The surface that this nanobody covered on the ribosomal silencing factor RsfS, from Gammaproteobacteria, was a stretch of β-strands bordered by loops and helices, where aromatic and aliphatic side chains lay beside acidic ones. All structures and binding outcomes described here were predicted by computation, and none was measured in an experiment.

Target sequence: MQVEEIKSFINEKIDELKARDVLELDVSQKSSFTQCMLICSGNSKQHVRSIAKHVALEAKRSELEMVGIEGEDTGEWVLVDFGDVILHVMTDEQRDHYQIEKLWQ

Starting nanobody: QVQLQESGGGLVQAGGSLRLSCAASGITSSNYIAAWYRQTPGKQRERIAIINPIGTAVYVDSVKGRFTISRDDAKNTMYLQMNSLIPEDTAVYYCNLDVFTSSGPQDFWGRGTQVTVSS

This is the structural model for those sequences.
């Protein structure tokens, strides 16, 4: 599946669970480990877990290859890794602390 | 500028352990994702582990349960603990940082360190 199809899939699934403040970073010219970082916020640690689990479960159902999902135990910053796209699901606290959107401005 | 230097590679018997280190200089914050890659002869370089600033780590299946990536932000050093090594782990191991900067993520690589696992 191509990067654009992976991004569209992820955007649909995170929207279904009301993920907030979605940000897409094209890093294909700046990073070797992935082509795109998708970042979104959840309202709570449990909401973060639910968003990430939903994406991972639906990826399995859609035969979309996934390297892994990690960070669910804390729910503070969960990674859902598709290789060419990595989804970051974060609480507002983690997002504010690292200020990811300010780092590319 | 950010510079990365790996160490800790070498020759080890199957079943043994090694700990790789990646020292970073020129870094002013812990706002990066760190990764370890390896390249076996005749194959493309593969990403085997990543770790984010809060310690969330993802591993490929071939190393899960045997390798552990970690970071010590006070020393700006990343580690790969390699246990239960098998000959298939023989490769050059590279550390990689994706540093979040004002112009977006920037990618930095070490020179690599050889790991050879004998049977």
């Amino acid at each position: 599946m191509q990067v654009e199809e992976i991004k569209s899939f992820i955007n649909e699934k995170i929207d279904e669970l009301k993920a907030r403040d979605v940000l897409e970073l094209d890093v294909s010219q700046k990073s070797s480990f992935t082509q795109c970082m998708l970042i979104c916020s959840g309202n709570s640690k449990q909401h973060v877990r639910s968003i990430a689990k939903h994406v991972a479960l639906e990826a399995k159902r859609s035969e979309l290859e996934m390297v892994g999902i990690e960070g669910e135990d804390t729910g503070e910053w969960v990674l859902v890794d598709f290789g060419d796209v990595i989804l970051h699901v974060m609480t507002d606290e983690q997002r504010d602390h690292y200020q990811i959107e300010k780092l590319w401005q | 500028q950010v510079q990365l230097q790996e160490s800790g590679g070498g020759l080890v018997q199957a079943g043994g352990s090694l700990r790789l280190s990646c020292a970073a200089s020129g870094i002013t914050s812990s706002n990066y994702i760190a990764a370890w890659y390896r390249q076996t002869p005749g194959k493309q370089r593969e990403r085997i582990a990543i770790i984010n600033p809060i310690g969330t780590a993802v591993y490929v299946d071939s190393v899960k349960g045997r390798f552990t990536i970690s970071r010590d932000d006070a020393k700006n050093t990343m580690y790969l603990q390699m246990n239960s090594l098998i000959p298939e782990d023989t490769a050059v191991y590279y550390c990689n940082l994706d540093v979040f900067t004002s112009s977006g993520p920037q990618d930095f690589w070490g020179r690599g360190t050889q790991v050879t696992v004998s049977s």

Residues are numbered sequentially along each chain, without an antibody numbering scheme. In the starting model, the binder's CDR2 lay against target W77, L79 and Y98. Its CDR3 reached target V27, K30 to F33, M37, I100 and L103, while CDR1 and the framework also met target F33. Each variant was made from the best design so far, called the reference, and compared with it.

## Variant 1: I54L

Replacing I54 in CDR2 with leucine decreased the predicted affinity. The isoleucine had rested against target E76, W77 and Y98, whereas the leucine variant could not be placed on the target with confidence. The two side chains are equally large and similarly hydrophobic, but isoleucine branches closer to the backbone. Shape therefore probably mattered beside these aromatic rings, and I54 was kept.

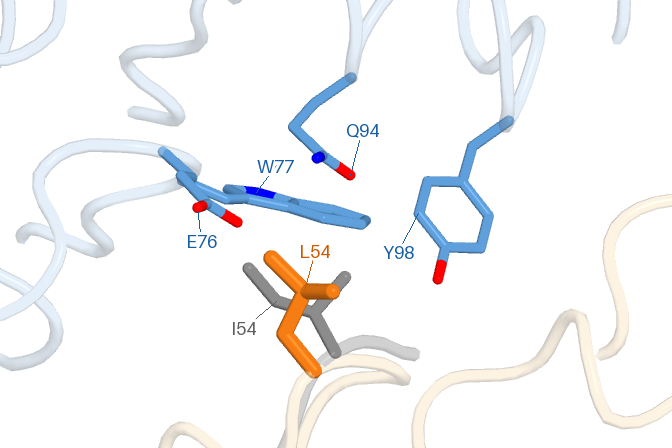
I54L near target E76, W77, Q94 and Y98, with the old side chain gray, the new one orange and target residues blue, as in all the close-ups. Each close-up shows one of several predicted models, with close polar atoms joined by dashes; the discussion ignores those that don't recur across predictions.

## Variant 2: N31F

N31F, in CDR1, scored below the reference. The asparagine had formed a hydrogen bond to the backbone of target Y98, which a phenyl ring cannot do. No reliable binding mode emerged for the variant, so either the lost bond or the added bulk could have been responsible. The starting design remained the reference.

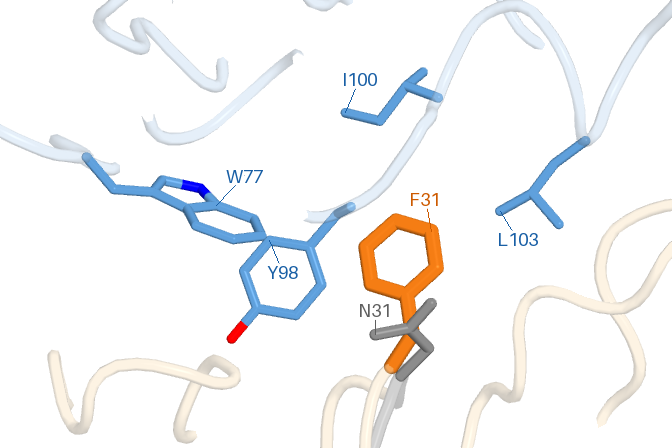
N31F with target W77, Y98, I100 and L103.

## Variant 3: T56V and G104E

Together, T56V in CDR2 and G104E in CDR3 greatly increased the predicted affinity. Binder T56 had lain against target E70, G71 and L79 and hydrogen-bonded to the backbone of W77. Valine, which has nearly the same shape with a methyl in place of the hydroxyl, kept the packing and gave up the bond. Binder G104 had made a main-chain hydrogen bond with target L103, while the glutamate only grazed target K30.

Elsewhere, binder R47 gained a hydrogen bond to the backbone of target G83 and stopped packing against target F33, which binder N96 now touched. Binder I54 lost contact with target E76. A more hydrophobic neighbor may have suited target L79, or replacing the flexible glycine may have reshaped CDR3, but neither replacement was tested alone. Both were carried forward.

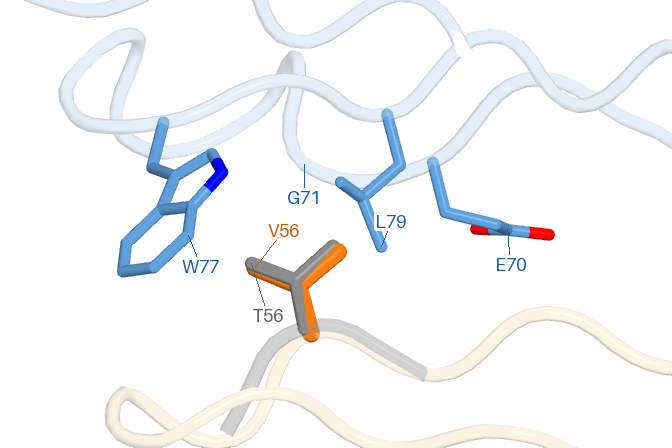
T56V with target E70, G71, W77 and L79.

## Variant 4: N52T and T101D

The pairing of N52T in CDR2 with T101D in CDR3 was predicted to be severely damaging. Binder N52 had sat against target W77, and binder T101 had been at the edge of target L103. The variant's position on the target was uncertain. A branched side chain beside the tryptophan and a charge near the leucine were both plausible liabilities, which could not be separated. Neither replacement was retained.

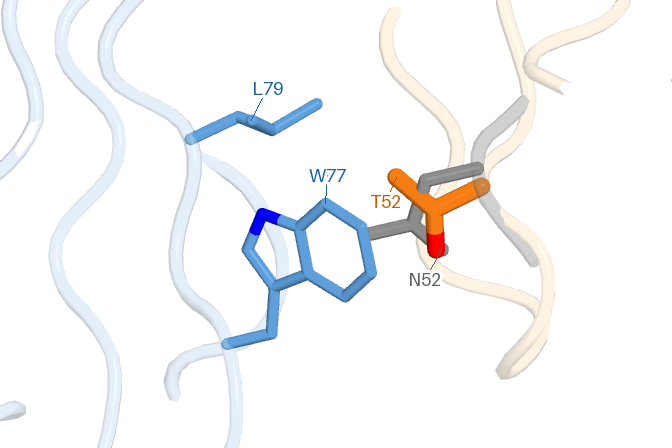
N52T beside target W77 and L79.

## Variant 5: I33R

With I33R in CDR1, the design scored far below the reference. The isoleucine had made a nonpolar contact with the ring of target F33, and the arginine variant gave no dependable model of the complex. A long, charged side chain is costly to bury without a partner, which may explain why it was a poor substitute here. The reference stood.

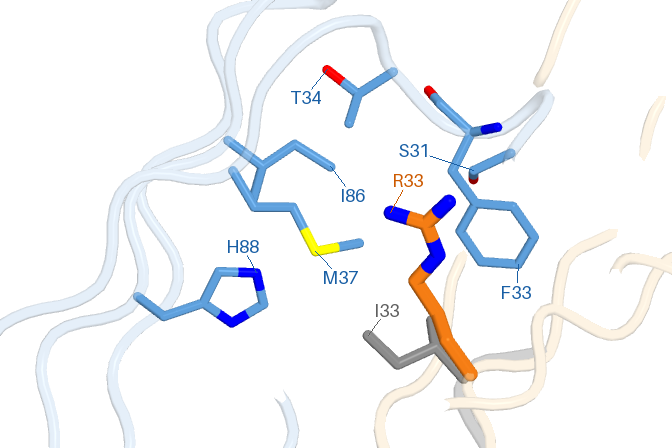
I33R, with the variant laid onto the earlier design's pose, among target S31, F33, T34, M37, I86 and H88.

## Variant 6: P105A

P105A in CDR3 was predicted to be tolerated, with essentially no change. In the reference, the proline only brushed target K30, whereas the alanine settled against target K30, L103 and W104. Binder Y37, R47 and F100 also gained contacts with target S32, F33 and W77, respectively. These additions did not explain the flat outcome, although the greater flexibility of a loop without its proline might have offset them. Proline stayed.

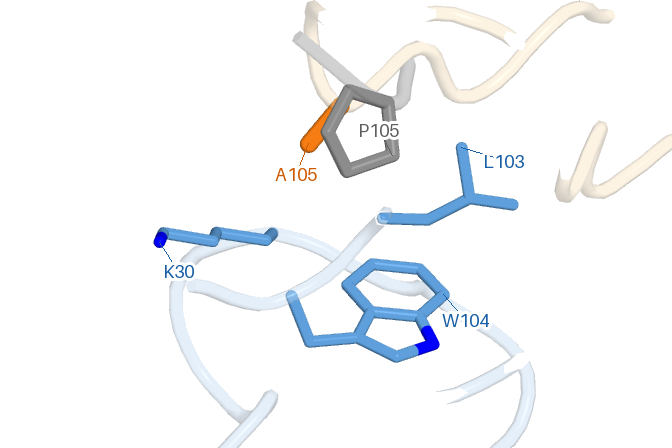
P105A with target K30, L103 and W104.

## Variant 7: I33H and T101L

Predicted affinity decreased when I33H in CDR1 was combined with T101L in CDR3. The histidine still lay against target F33, as the isoleucine had. The leucine reached target Y98, I100 and L103, where the threonine had only skimmed L103.

The contacts alone thus gave no reason for the decline. A cost from the more polar histidine would be consistent with the arginine result at the same position, but the leucine could not be excluded as the cause. Both replacements were dropped.

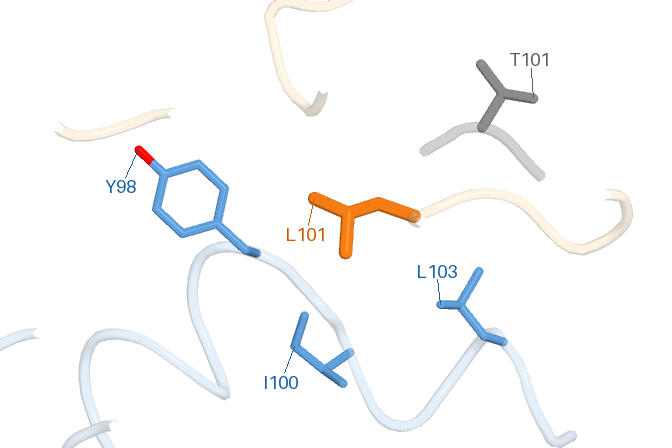
T101L, with the old binder laid onto the new pose, near target Y98, I100 and L103.

## Variant 8: Y59W

The CDR2 replacement Y59W scored level with the reference. Tyrosine and tryptophan alike had only marginal contact with target V67. At the rim of the interface, the larger ring apparently found no additional surface to cover, and the reference kept Y59.

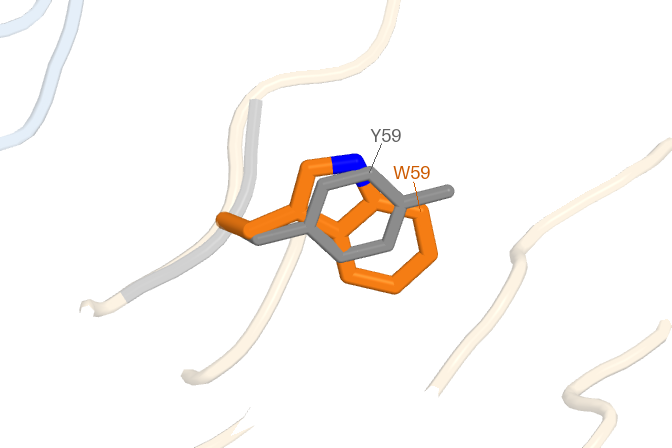
Y59W, with no target residue close enough to be drawn.

## Variant 9: D107S

D107S, in CDR3, was predicted to be advantageous. The aspartate had lain against target S31 and S32, hydrogen-bonding to both the side chain and the backbone of S32. The serine only grazed target K30, and the whole binder shifted. Binder I33 and A35 left target F33, and binder Y37 lost a hydrogen bond to the backbone of target S32. Binder I33 now met target H88, and framework R45 took up contact with target F33.

Giving up hydrogen bonds was therefore compatible with a better prediction. The aspartate may have held the binder in a less favorable position, or its charge may have been costly to shield from water. This variant became the reference.

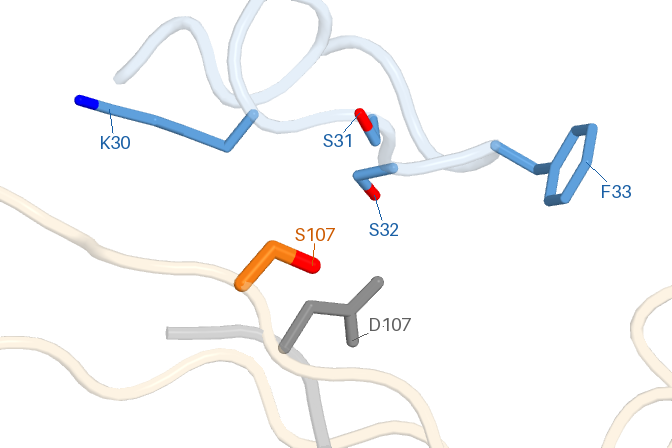
D107S with target K30, S31, S32 and F33.

## Variant 10: N52D

N52D in CDR2 caused a large decrease in predicted affinity. The asparagine had rested on target W77, but with aspartate no trustworthy placement was found. Since the two are almost identical in shape, the likely cause was the exchange of a neutral amide for a negative charge beside an aromatic ring, on a surface that already carried acidic residues. The replacement was discarded.

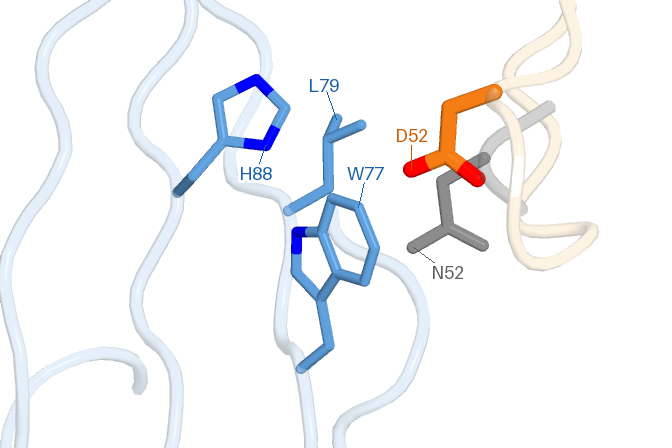
N52D near target W77, L79 and H88.

## Variant 11: N52L

Leucine at the same position, N52L, scored far below the reference. It kept the asparagine's contact with target W77 and added one with L79, but the binder moved. Binder I33 returned from target H88 to F33, binder R45 left F33, and binder Y37 and R47 formed hydrogen bonds to the backbone of target S32 and F33, respectively. The bond from binder N31 to the backbone of target Y98 was lost.

This partly reversed the shift seen with D107S. Considered alongside threonine and aspartate, the result suggested that position 52 needed the particular shape and neutral polarity of asparagine, which was retained.

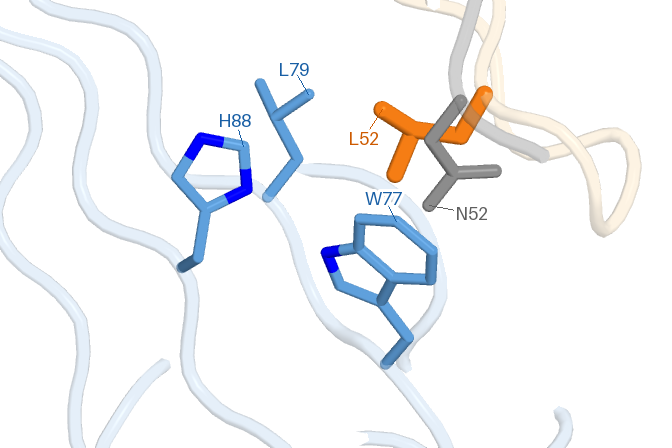
N52L near target W77, L79 and H88.

## Variant 12: I54W and F100Y

Combining I54W in CDR2 with F100Y in CDR3 was predicted to be highly damaging. Binder I54 had fitted against target W77 and Y98, and binder F100 against target I100. The variant had no well-defined binding mode. Tryptophan may have crowded a site where even leucine had fared poorly, and tyrosine brought a hydroxyl to a nonpolar contact, but their separate effects were unknown. The reference was unchanged.

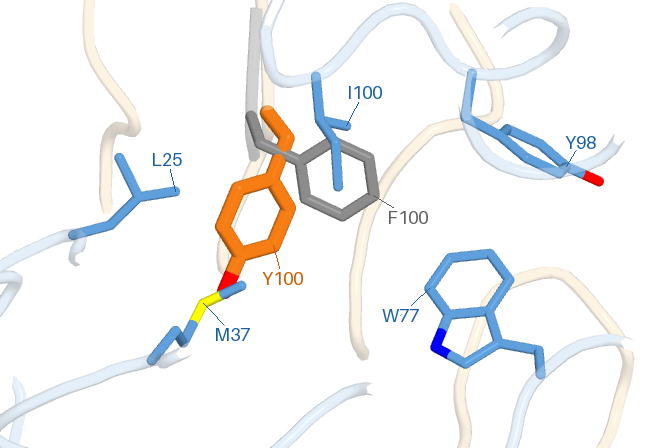
F100Y, with the variant laid onto the earlier design's pose, among target L25, M37, W77, Y98 and I100.

## Variant 13: P53E and S102Y

Predicted affinity fell sharply with P53E in CDR2 and S102Y in CDR3. The proline had lain against target W77 and Y98, while the serine had scarcely reached target L103. The modelled placement of this variant was unreliable. Proline stiffens a loop and packs well on aromatic rings, so its exchange for a flexible acid was a plausible cause, though the bulky tyrosine may also have contributed. Neither was adopted.

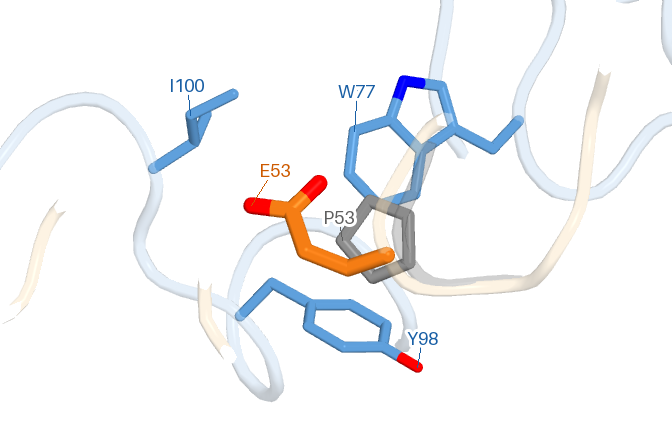
P53E with target W77, Y98 and I100.

## Variant 14: A57L and S103T

A57L in CDR2, together with S103T in CDR3, scored far below the reference. Binder position 57 just brushed target E70 both before and after. Binder S103 had no consistent partner, and the threonine made only faint contact with target L103. Such small differences did not account for the large decline, which might have arisen within the binder's own loops. Both replacements were set aside.

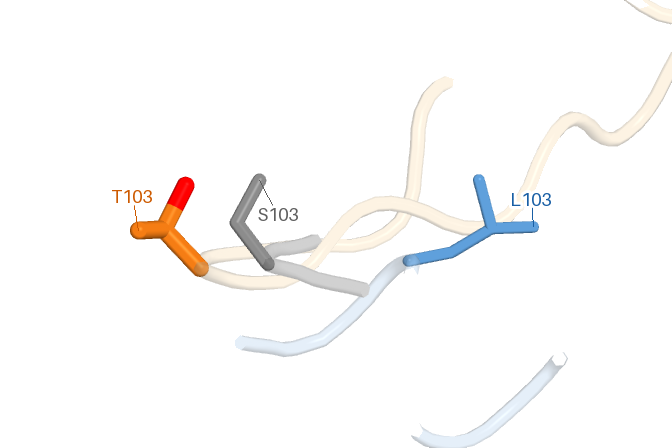
S103T near target L103.

## Variant 15: D98F

The CDR3 replacement D98F produced a large increase in predicted affinity. In the reference, the aspartate had only skimmed target V27 and T34. The phenylalanine packed against target L25, V27, Q35 and M37, and binder N96 and S107 both gained hydrogen bonds to target Q35.

A charged group with little to do had given way to a ring that could cover a largely hydrophobic patch. Burying that patch probably drove the gain, and may also have seated CDR3 so that its polar side chains could reach the glutamine. D98F was carried forward.

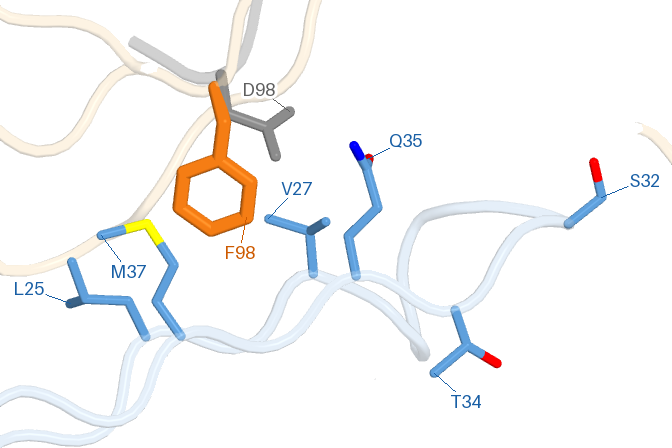
D98F with target L25, V27, S32, T34, Q35 and M37.

## Variant 16: S103L

S103L in CDR3 left the predicted affinity about where it had been. The serine had no stable contact with the target, and the leucine only grazed target E101. Added hydrophobicity seemed to offer nothing without a nonpolar surface to meet, so the serine stayed.

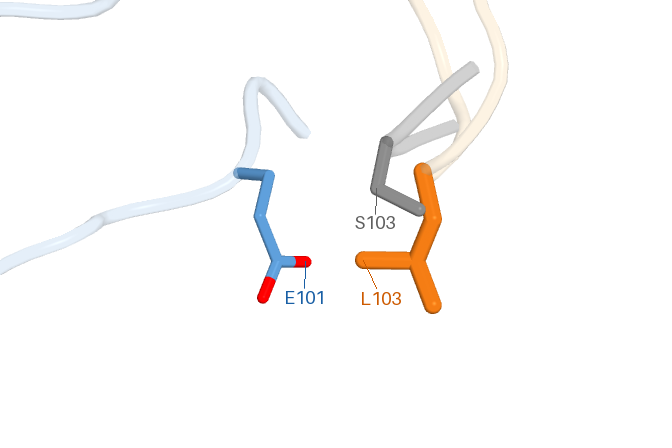
S103L near target E101.

## The final design

The best design overall was variant 15, which carried T56V, D98F, G104E and D107S. It scored far above the starting nanobody, and its interface was predicted with confidence.

Final nanobody: QVQLQESGGGLVQAGGSLRLSCAASGITSSNYIAAWYRQTPGKQRERIAIINPIGVAVYVDSVKGRFTISRDDAKNTMYLQMNSLIPEDTAVYYCNLFVFTSSEPQSFWGRGTQVTVSS

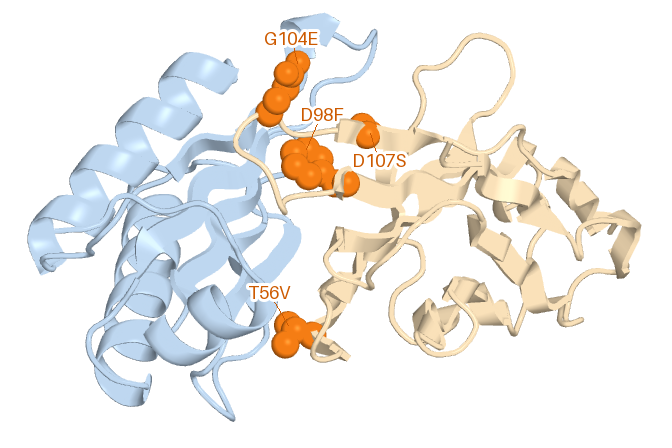
The whole final complex, with the target pale blue, the binder pale orange and the side chains that differ from the start shown as orange spheres.

## What the target wanted from a binder

The predictions favored nonpolar cover for two neighboring patches. On one, binder F98 lay against target L25, V27 and M37, flanked by binder P105, F100 and I33. This aromatic side chain at position 98 gave the clearest gain from a single replacement. On the other, binder N52, P53 and I54 fitted against target W77 and, for the latter two, Y98, while binder V56 and V58 covered target L79. Here the predictions favored a neutral amide at 52 and compact nonpolar side chains at the other positions.

Polar contacts surrounded these patches. Binder N31 bonded to the backbone of target Y98, binder N96 and S107 bonded to target Q35, and framework R47 formed a salt bridge with target D81 and a hydrogen bond to the backbone of G83. Framework R45 and W109 covered target F33. At binder position 107, a small neutral side chain was preferred to aspartate.

The predictions argued against charge at binder positions 33 and 52, a large aromatic ring at 31, and even conservative reshaping at 52 and 54. Larger side chains at the peripheral positions 59 and 103 brought no predicted benefit. Added hydrophobicity was favored where it met exposed nonpolar target surface and left the fit of CDR2 intact.